# Designing an antibody Fv against glycine-tRNA ligase

The target is glycine-tRNA ligase, shown as this sequence: MFNDFEAEANRLIEEGLVHPAYDYILKCSHTFNLLDARGTVSVTERAGFLSRIRNMARKVARAFVEEREN

The starting heavy chain (HC) and light chain (LC), each numbered sequentially: VH: QVQLKESGPGLVAPSQSLSITCTVSGFSVSRTSNNWVRQPPEKGLEWLGMISSIGIINYNSALKSRLSITKDNSKSQVFLKMNSLQTDDTARYYCAMAFFTPFLDYWGQGTLVTVSA VL: NIMMTQSPSSLAVSAGEKVTMSCKSSQSVFNDLLGLMMLAWYQQKPGQSPKLLIYWASTRDSGVPDRFTGSGSGTDFTLTINSVQTEDLAVYYCHQYNILQTFGGGTKLEIK

Predicted structure:
Amino acid sequence: MFNDFEAEANRLIEEGLVHPAYDYILKCSHTFNLLDARGTVSVTERAGFLSRIRNMARKVARAFVEEREN
Amino acid sequence: QVQLKESGPGLVAPSQSLSITCTVSGFSVSRTSNNWVRQPPEKGLEWLGMISSIGIINYNSALKSRLSITKDNSKSQVFLKMNSLQTDDTARYYCAMAFFTPFLDYWGQGTLVTVSA
Amino acid sequence: NIMMTQSPSSLAVSAGEKVTMSCKSSQSVFNDLLGLMMLAWYQQKPGQSPKLLIYWASTRDSGVPDRFTGSGSGTDFTLTINSVQTEDLAVYYCHQYNILQTFGGGTKLEIK
Repeated sequence: MFNDFEAEANRLIEEGLVHPAYDYILKCSHTFNLLDARGTVSVTERAGFLSRIRNMARKVARAFVEEREN
Repeated sequence: QVQLKESGPGLVAPSQSLSITCTVSGFSVSRTSNNWVRQPPEKGLEWLGMISSIGIINYNSALKSRLSITKDNSKSQVFLKMNSLQTDDTARYYCAMAFFTPFLDYWGQGTLVTVSA
Repeated sequence: NIMMTQSPSSLAVSAGEKVTMSCKSSQSVFNDLLGLMMLAWYQQKPGQSPKLLIYWASTRDSGVPDRFTGSGSGTDFTLTINSVQTEDLAVYYCHQYNILQTFGGGTKLEIK
């Protein structure tokens, strides 16, 4: 589920569909929080998940700031 | 051009349900976040809830038990249903859209709903 | 839930004067994921729908005059109108979108 949401978020970012991309990033964040709460995520895995979410979020934030002002 | 038009009943008896339709033209609701906001006469704005571009729904926590927001992407319509109306639910009900930003950058004209016996 | 408190509730000034109004949130409206302040200001003129004025706390929407300035961070925000015009007669609302969405109670601006 996380990987599928991540793939869709990245596809939507590339297409400039910022609102749907952000929604899928939120799904990634929620899915990670559920896995983390269950204690099934190692320290190394946790850092990896957070890095992937933040990279996508940074792209969406930039798109909101730059493209939506036009 | 994106345009929003609310359509509602005007007058509703107490304890009945309210149904309002927001029709969006000029763009697909699959690319926007769609929000409902109400404003009682001579009072401030109250956010009721939203349905995101991909169908994630959030409600005002104080009203959550009475609200249902849905949409039909193929018809470009967003729906608000509110149950158990009372006289203090009298307000202008707005459809508002996050289109260019995450904030409400497009607003309909609103539809007045009066709750009276 | 984040409470939004606006002050003053109303004020009246002469055209050309500077106006400052406050919006305070009960907790931070900074979105850690996006790195942005999820705070906007809306202008509602009599008989009209609200209109987005300022977003991300300080960015003016397209077509908004330079006399409107948004500032602040975290929990304390200010809308300033440097030289009020007669057409600025409106109620001004702040709005947060960090945790659900909340409007402030509004600040009514009147021109003497």

All structures and binding effects here are computed estimates, untested by experiment.

## HC CDR2 and neighboring loops

What happens on changing HC serine 53 to isoleucine? The substitution is predicted to be strongly deleterious. Ser53 rests against target Pro20 and hydrogen-bonds to Asp23 through both backbone and side chain. Isoleucine adds bulk and lacks the hydroxyl, which may be why the mutant has no reliable binding pose.

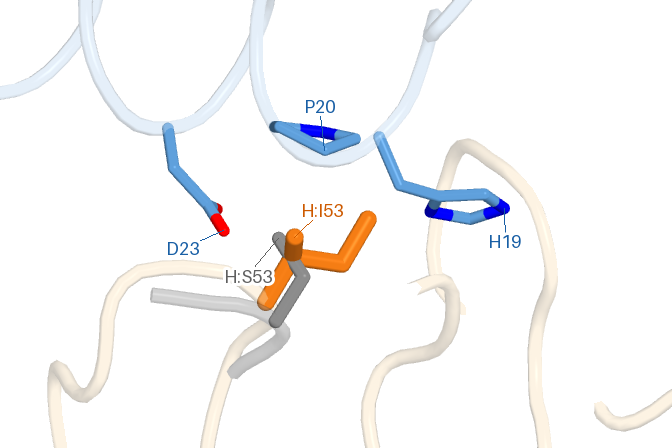
HC serine 53 to isoleucine, overlaid on the earlier pose near target His19, Pro20 and Asp23, with the old side chain gray, the new one orange and target residues blue. Here and below, any dashes link polar atoms that lie close in one sampled model; the discussion ignores those that don't recur across predictions.

How does HC isoleucine 54 to valine fare alongside LC leucine 34 to valine? This mutant is expected to be a weaker binder than the starting design, still the running best. HC Val54 keeps target Pro20 and Asp23 but no longer reaches Tyr24 or Lys27. LC Val34 trades target Tyr22 and Ala61 for Ala57, and HC CDR3 contacts rearrange. Either shortened side chain could be responsible.

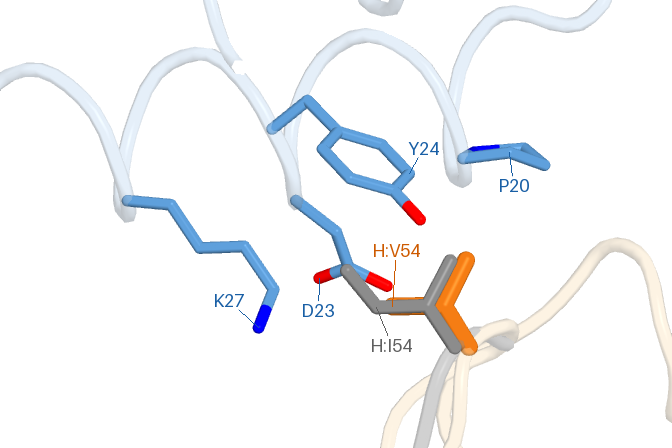
HC isoleucine 54 to valine, with target Pro20, Asp23, Tyr24 and Lys27.

What about HC threonine 101 to tyrosine with LC leucine 33 to alanine? The modelled interface deteriorates sharply. In the running best, the backbone of HC Thr101 in CDR3 bonds to target His19, while LC Leu33 in CDR1 touches Ala57. The mutant's pose is uncertain, and the added bulk cannot be separated from the trimmed leucine.

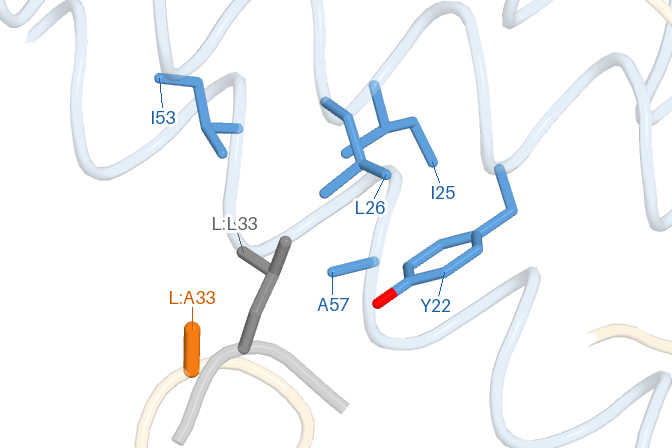
LC leucine 33 to alanine, overlaid on the earlier pose near target Tyr22, Ile25, Leu26, Ile53 and Ala57.

What does HC serine 53 to lysine do? It is predicted to diminish binding greatly. A positive charge might seem to suit target Asp23, yet no dependable pose emerges. Since isoleucine and lysine both fare badly, the site beside target Pro20 probably needs a small residue.

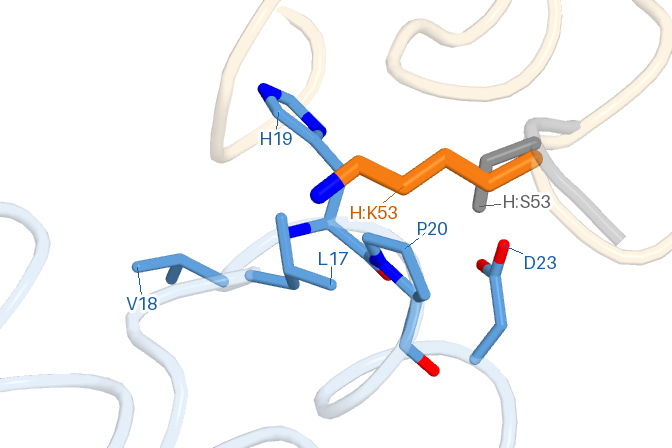
HC serine 53 to lysine, overlaid on the earlier pose near target Leu17, Val18, His19, Pro20 and Asp23.

How about HC serine 52 to isoleucine? By the score, this mutant is inferior to the running best. Ser52 also hydrogen-bonds to target Asp23, and a hydrocarbon side chain cannot replace its hydroxyl. That is a plausible cause, though the new pose is too uncertain to confirm it.

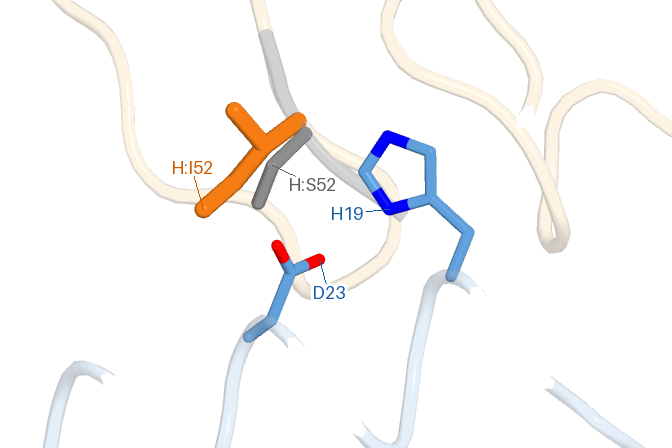
HC serine 52 to isoleucine, with target His19 and Asp23.

What comes of pairing HC serine 52 to threonine with HC isoleucine 54 to glutamine? A much weaker binder is expected, with no trustworthy pose. Threonine keeps a hydroxyl but adds a methyl near target Asp23. Glutamine puts a polar group where isoleucine lies against Pro20, Tyr24 and Lys27. Either could disturb the loop.

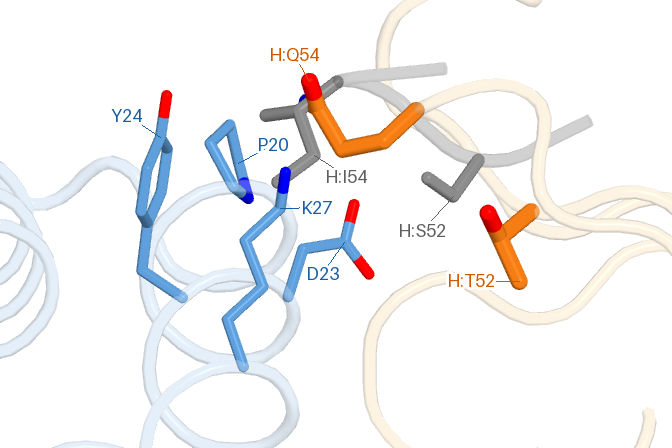
HC serine 52 to threonine and isoleucine 54 to glutamine, with target Pro20, Asp23, Tyr24 and Lys27.

## HC CDR3 and the CDR1 loops

What is the effect of HC alanine 98 to histidine? It is predicted to be deleterious. The backbone of Ala98 bonds to target His19, whereas the new histidine makes no lasting contact. HC Phe100 moves from target Arg68 to Tyr22, Val60 and Ala61, and HC contacts with Leu17 and Pro20 are lost. The larger side chain seems to unsettle the surrounding loops.

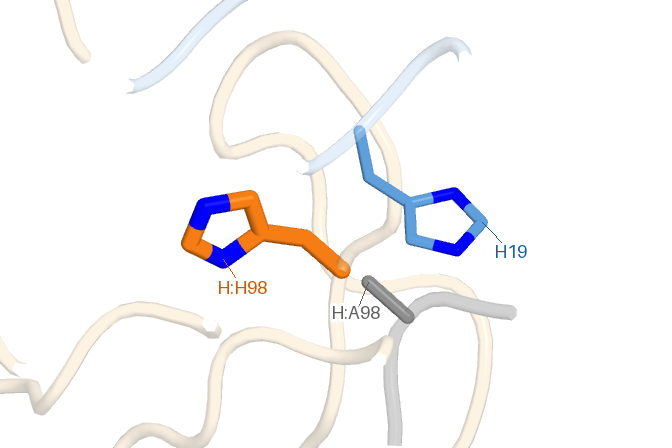
HC alanine 98 to histidine, with target His19.

How does LC leucine 33 to tryptophan compare? The change is predicted to be neutral and is not kept. The large ring leaves target Ala57 for Phe32, Leu50 and Ile53, and hydrogen-bonds to Ser29. Meanwhile, HC Arg68-facing Phe100 loses that target contact, and the bonds to target His19 change partners. Gains on one side may be offset on the other.

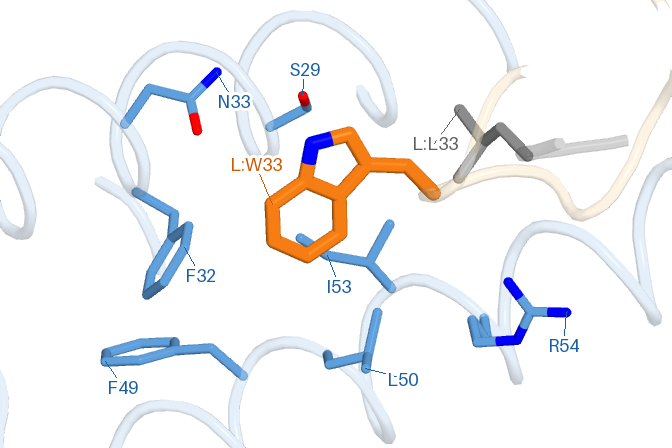
LC leucine 33 to tryptophan, with target Ser29, Phe32, Asn33, Phe49, Leu50, Ile53 and Arg54.

What follows from LC glycine 35 to glutamate? It is predicted to boost binding, and this mutant becomes the running best. Glycine has no steady contact with the target, while glutamate reaches target Arg54 and forms a salt bridge. That added charge pair likely explains the gain.

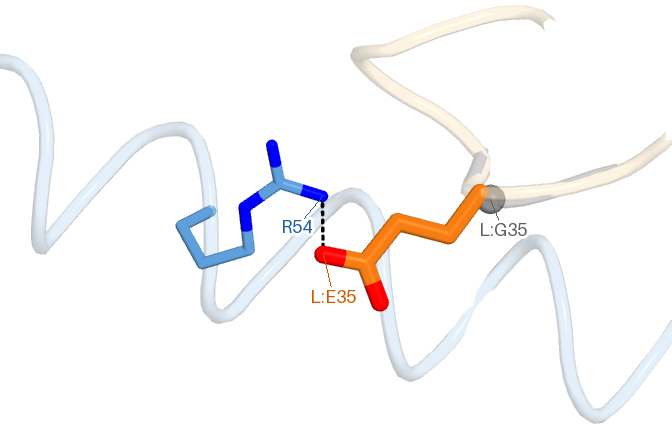
LC glycine 35 to glutamate, with target Arg54.

What about HC arginine 31 to histidine together with HC phenylalanine 99 to arginine? The mutant is superior by the score, so both substitutions are carried forward. HC His31 touches target Leu17 as arginine did, and HC Arg99 retains the backbone bond to His19. These unchanged contacts do not explain the gain, and neither substitution can be credited alone.

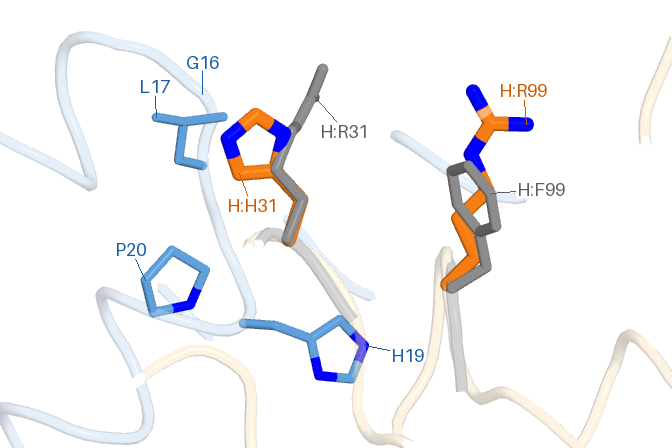
HC arginine 31 to histidine and phenylalanine 99 to arginine, with target Gly16, Leu17, His19 and Pro20.

How does HC alanine 98 to arginine combine with LC leucine 33 to isoleucine? The pair is predicted to be highly deleterious. HC Arg98 exchanges the backbone bond to target His19 for contact with Tyr22 and a salt bridge to Asp23. LC Ile33 moves from target Ile25 and Ala57 toward Phe32, Leu50 and Ile53. The pose shifts, and HC Ser52 loses its bond to Asp23 while HC Ile54 leaves Pro20. Whichever substitution drives this, the new salt bridge apparently cannot compensate.

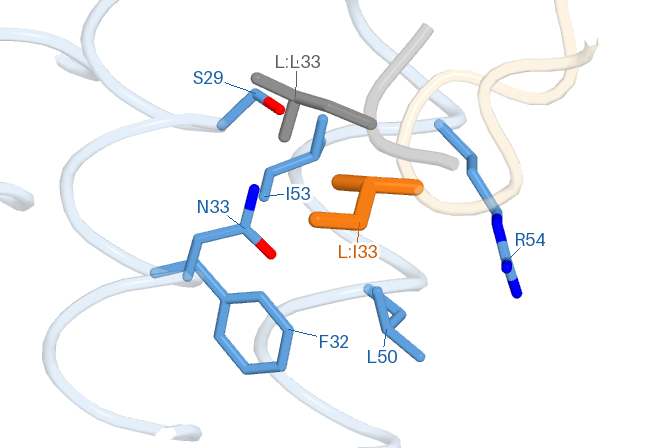
LC leucine 33 to isoleucine, with the old binder overlaid on the new pose near target Ser29, Phe32, Asn33, Leu50, Ile53 and Arg54.

What does HC phenylalanine 100 to leucine change? Predicted binding stays about level, and the running best stands. Phenylalanine lies against target Glu67 and Arg68, while leucine keeps only Arg68, and LC Glu35 regains a contact with target Arg54. An aromatic ring appears dispensable here.

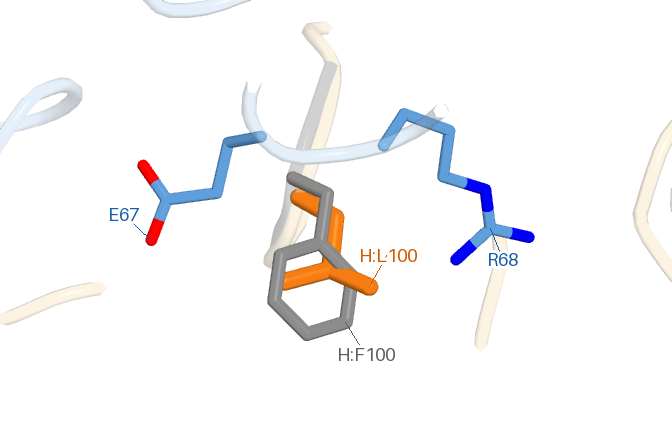
HC phenylalanine 100 to leucine, with target Glu67 and Arg68.

## The CDR2 regions of both chains

What happens with HC isoleucine 54 to arginine? The modelled interface deteriorates severely, leaving no convincing pose. Isoleucine fits against target Pro20, Asp23, Tyr24 and Lys27. A long, charged side chain probably suits that patch poorly, especially beside the positive Lys27.

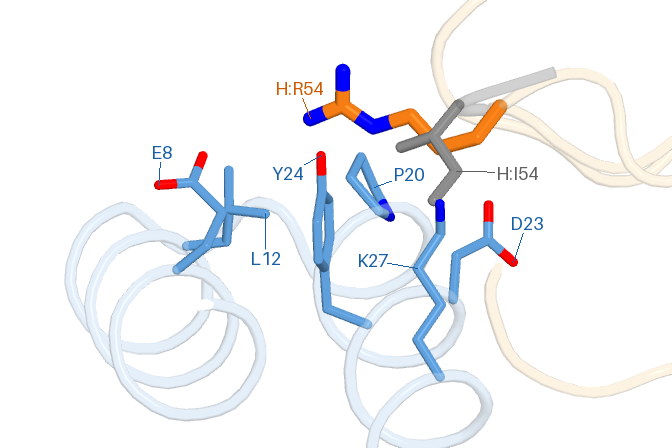
HC isoleucine 54 to arginine, with target Glu8, Leu12, Pro20, Asp23, Tyr24 and Lys27.

How does LC tyrosine 55 to lysine fare? It is predicted to be beneficial and joins the running best. This framework tyrosine, just before CDR2, touches target Arg68, whereas lysine has no persistent target contact. HC Arg99 also loses its backbone bond to His19. These losses leave the improvement unexplained.

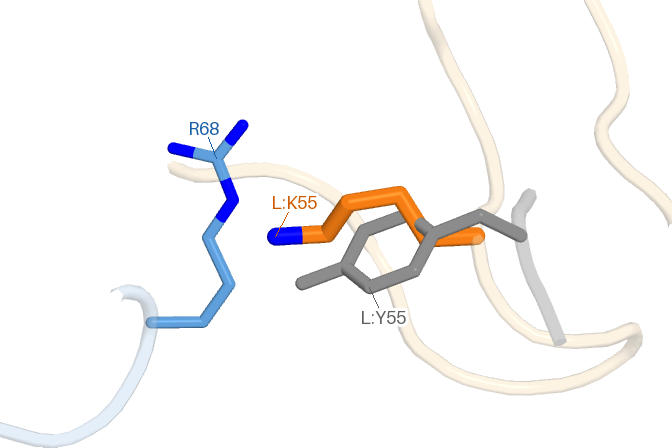
LC tyrosine 55 to lysine, with target Arg68.

And LC threonine 59 to lysine? The predicted effect is neutral, so threonine stays. It makes no steady contact, while lysine hydrogen-bonds to the backbone of target Val65. Such a bond at the rim may barely repay the cost of restraining a flexible side chain.

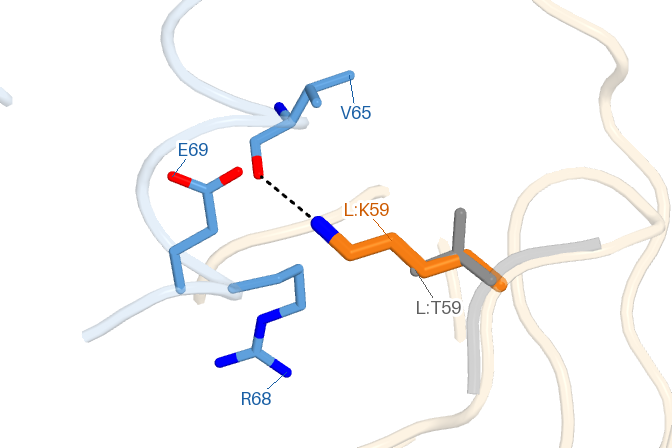
LC threonine 59 to lysine, with target Val65, Arg68 and Glu69.

What results from HC isoleucine 54 to histidine? This mutant is expected to be a far weaker binder. Histidine keeps only target Pro20, losing Tyr24, Lys27 and the backbone bond to Asp23. Together with the other substitutions here, this suggests the patch needs isoleucine's nonpolar shape and reach.

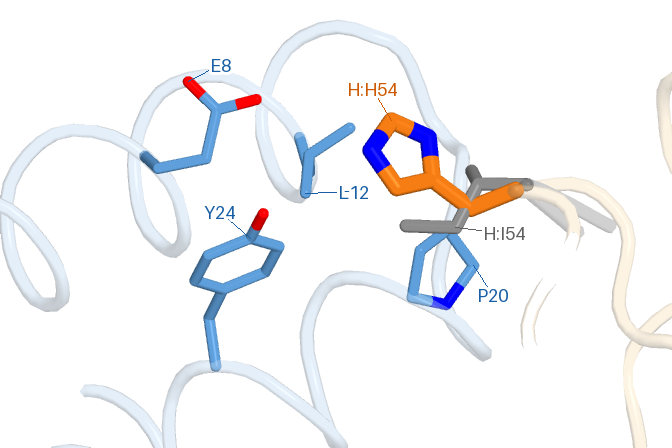
HC isoleucine 54 to histidine, with the old binder overlaid on the new pose near target Glu8, Leu12, Pro20 and Tyr24.

## What the target wants

The best design overall carries HC His31 and Arg99 with LC Glu35 and Lys55. It is far superior to the start by the score, and its interface is modelled with confidence.

Its sequence is: VH: QVQLKESGPGLVAPSQSLSITCTVSGFSVSHTSNNWVRQPPEKGLEWLGMISSIGIINYNSALKSRLSITKDNSKSQVFLKMNSLQTDDTARYYCAMARFTPFLDYWGQGTLVTVSA VL: NIMMTQSPSSLAVSAGEKVTMSCKSSQSVFNDLLELMMLAWYQQKPGQSPKLLIKWASTRDSGVPDRFTGSGSGTDFTLTINSVQTEDLAVYYCHQYNILQTFGGGTKLEIK

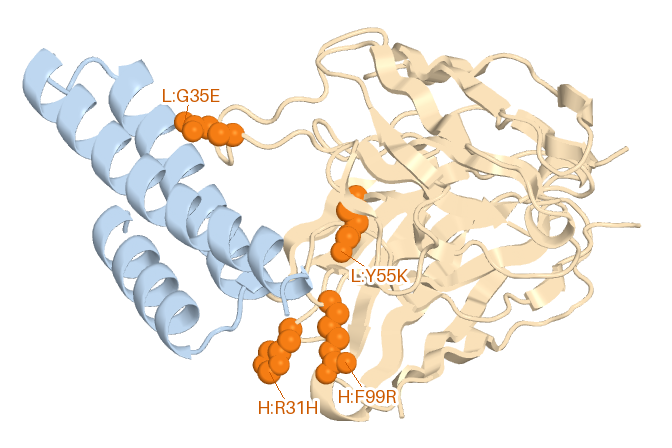
The whole final complex, with the target pale blue, the binder pale orange and side chains that differ from the start as orange spheres.

The predictions favor keeping HC CDR2 intact around target Asp23, with small serines at 52 and 53 and isoleucine at 54 against Pro20 and Tyr24. They also favor a small HC residue 98, whose backbone joins that of HC Thr101 in bonding to target His19. Nonpolar side chains at LC Leu33, Leu34, Leu36 and Trp56, with HC Pro102, cover target Tyr22, Ala57, Ala61, Phe64 and Val65.

Around this core, the predictions favor glutamate at LC 35, although its salt bridge to target Arg54 is not a steady feature of the final model. Lysine at LC 55 and the HC His31 and Arg99 pair are favored for reasons the contacts do not reveal. HC 100 and LC 33 and 59 tolerate some change. The substitutions to avoid are larger residues at HC 52, 53 and 98, and polar or charged ones at HC 54.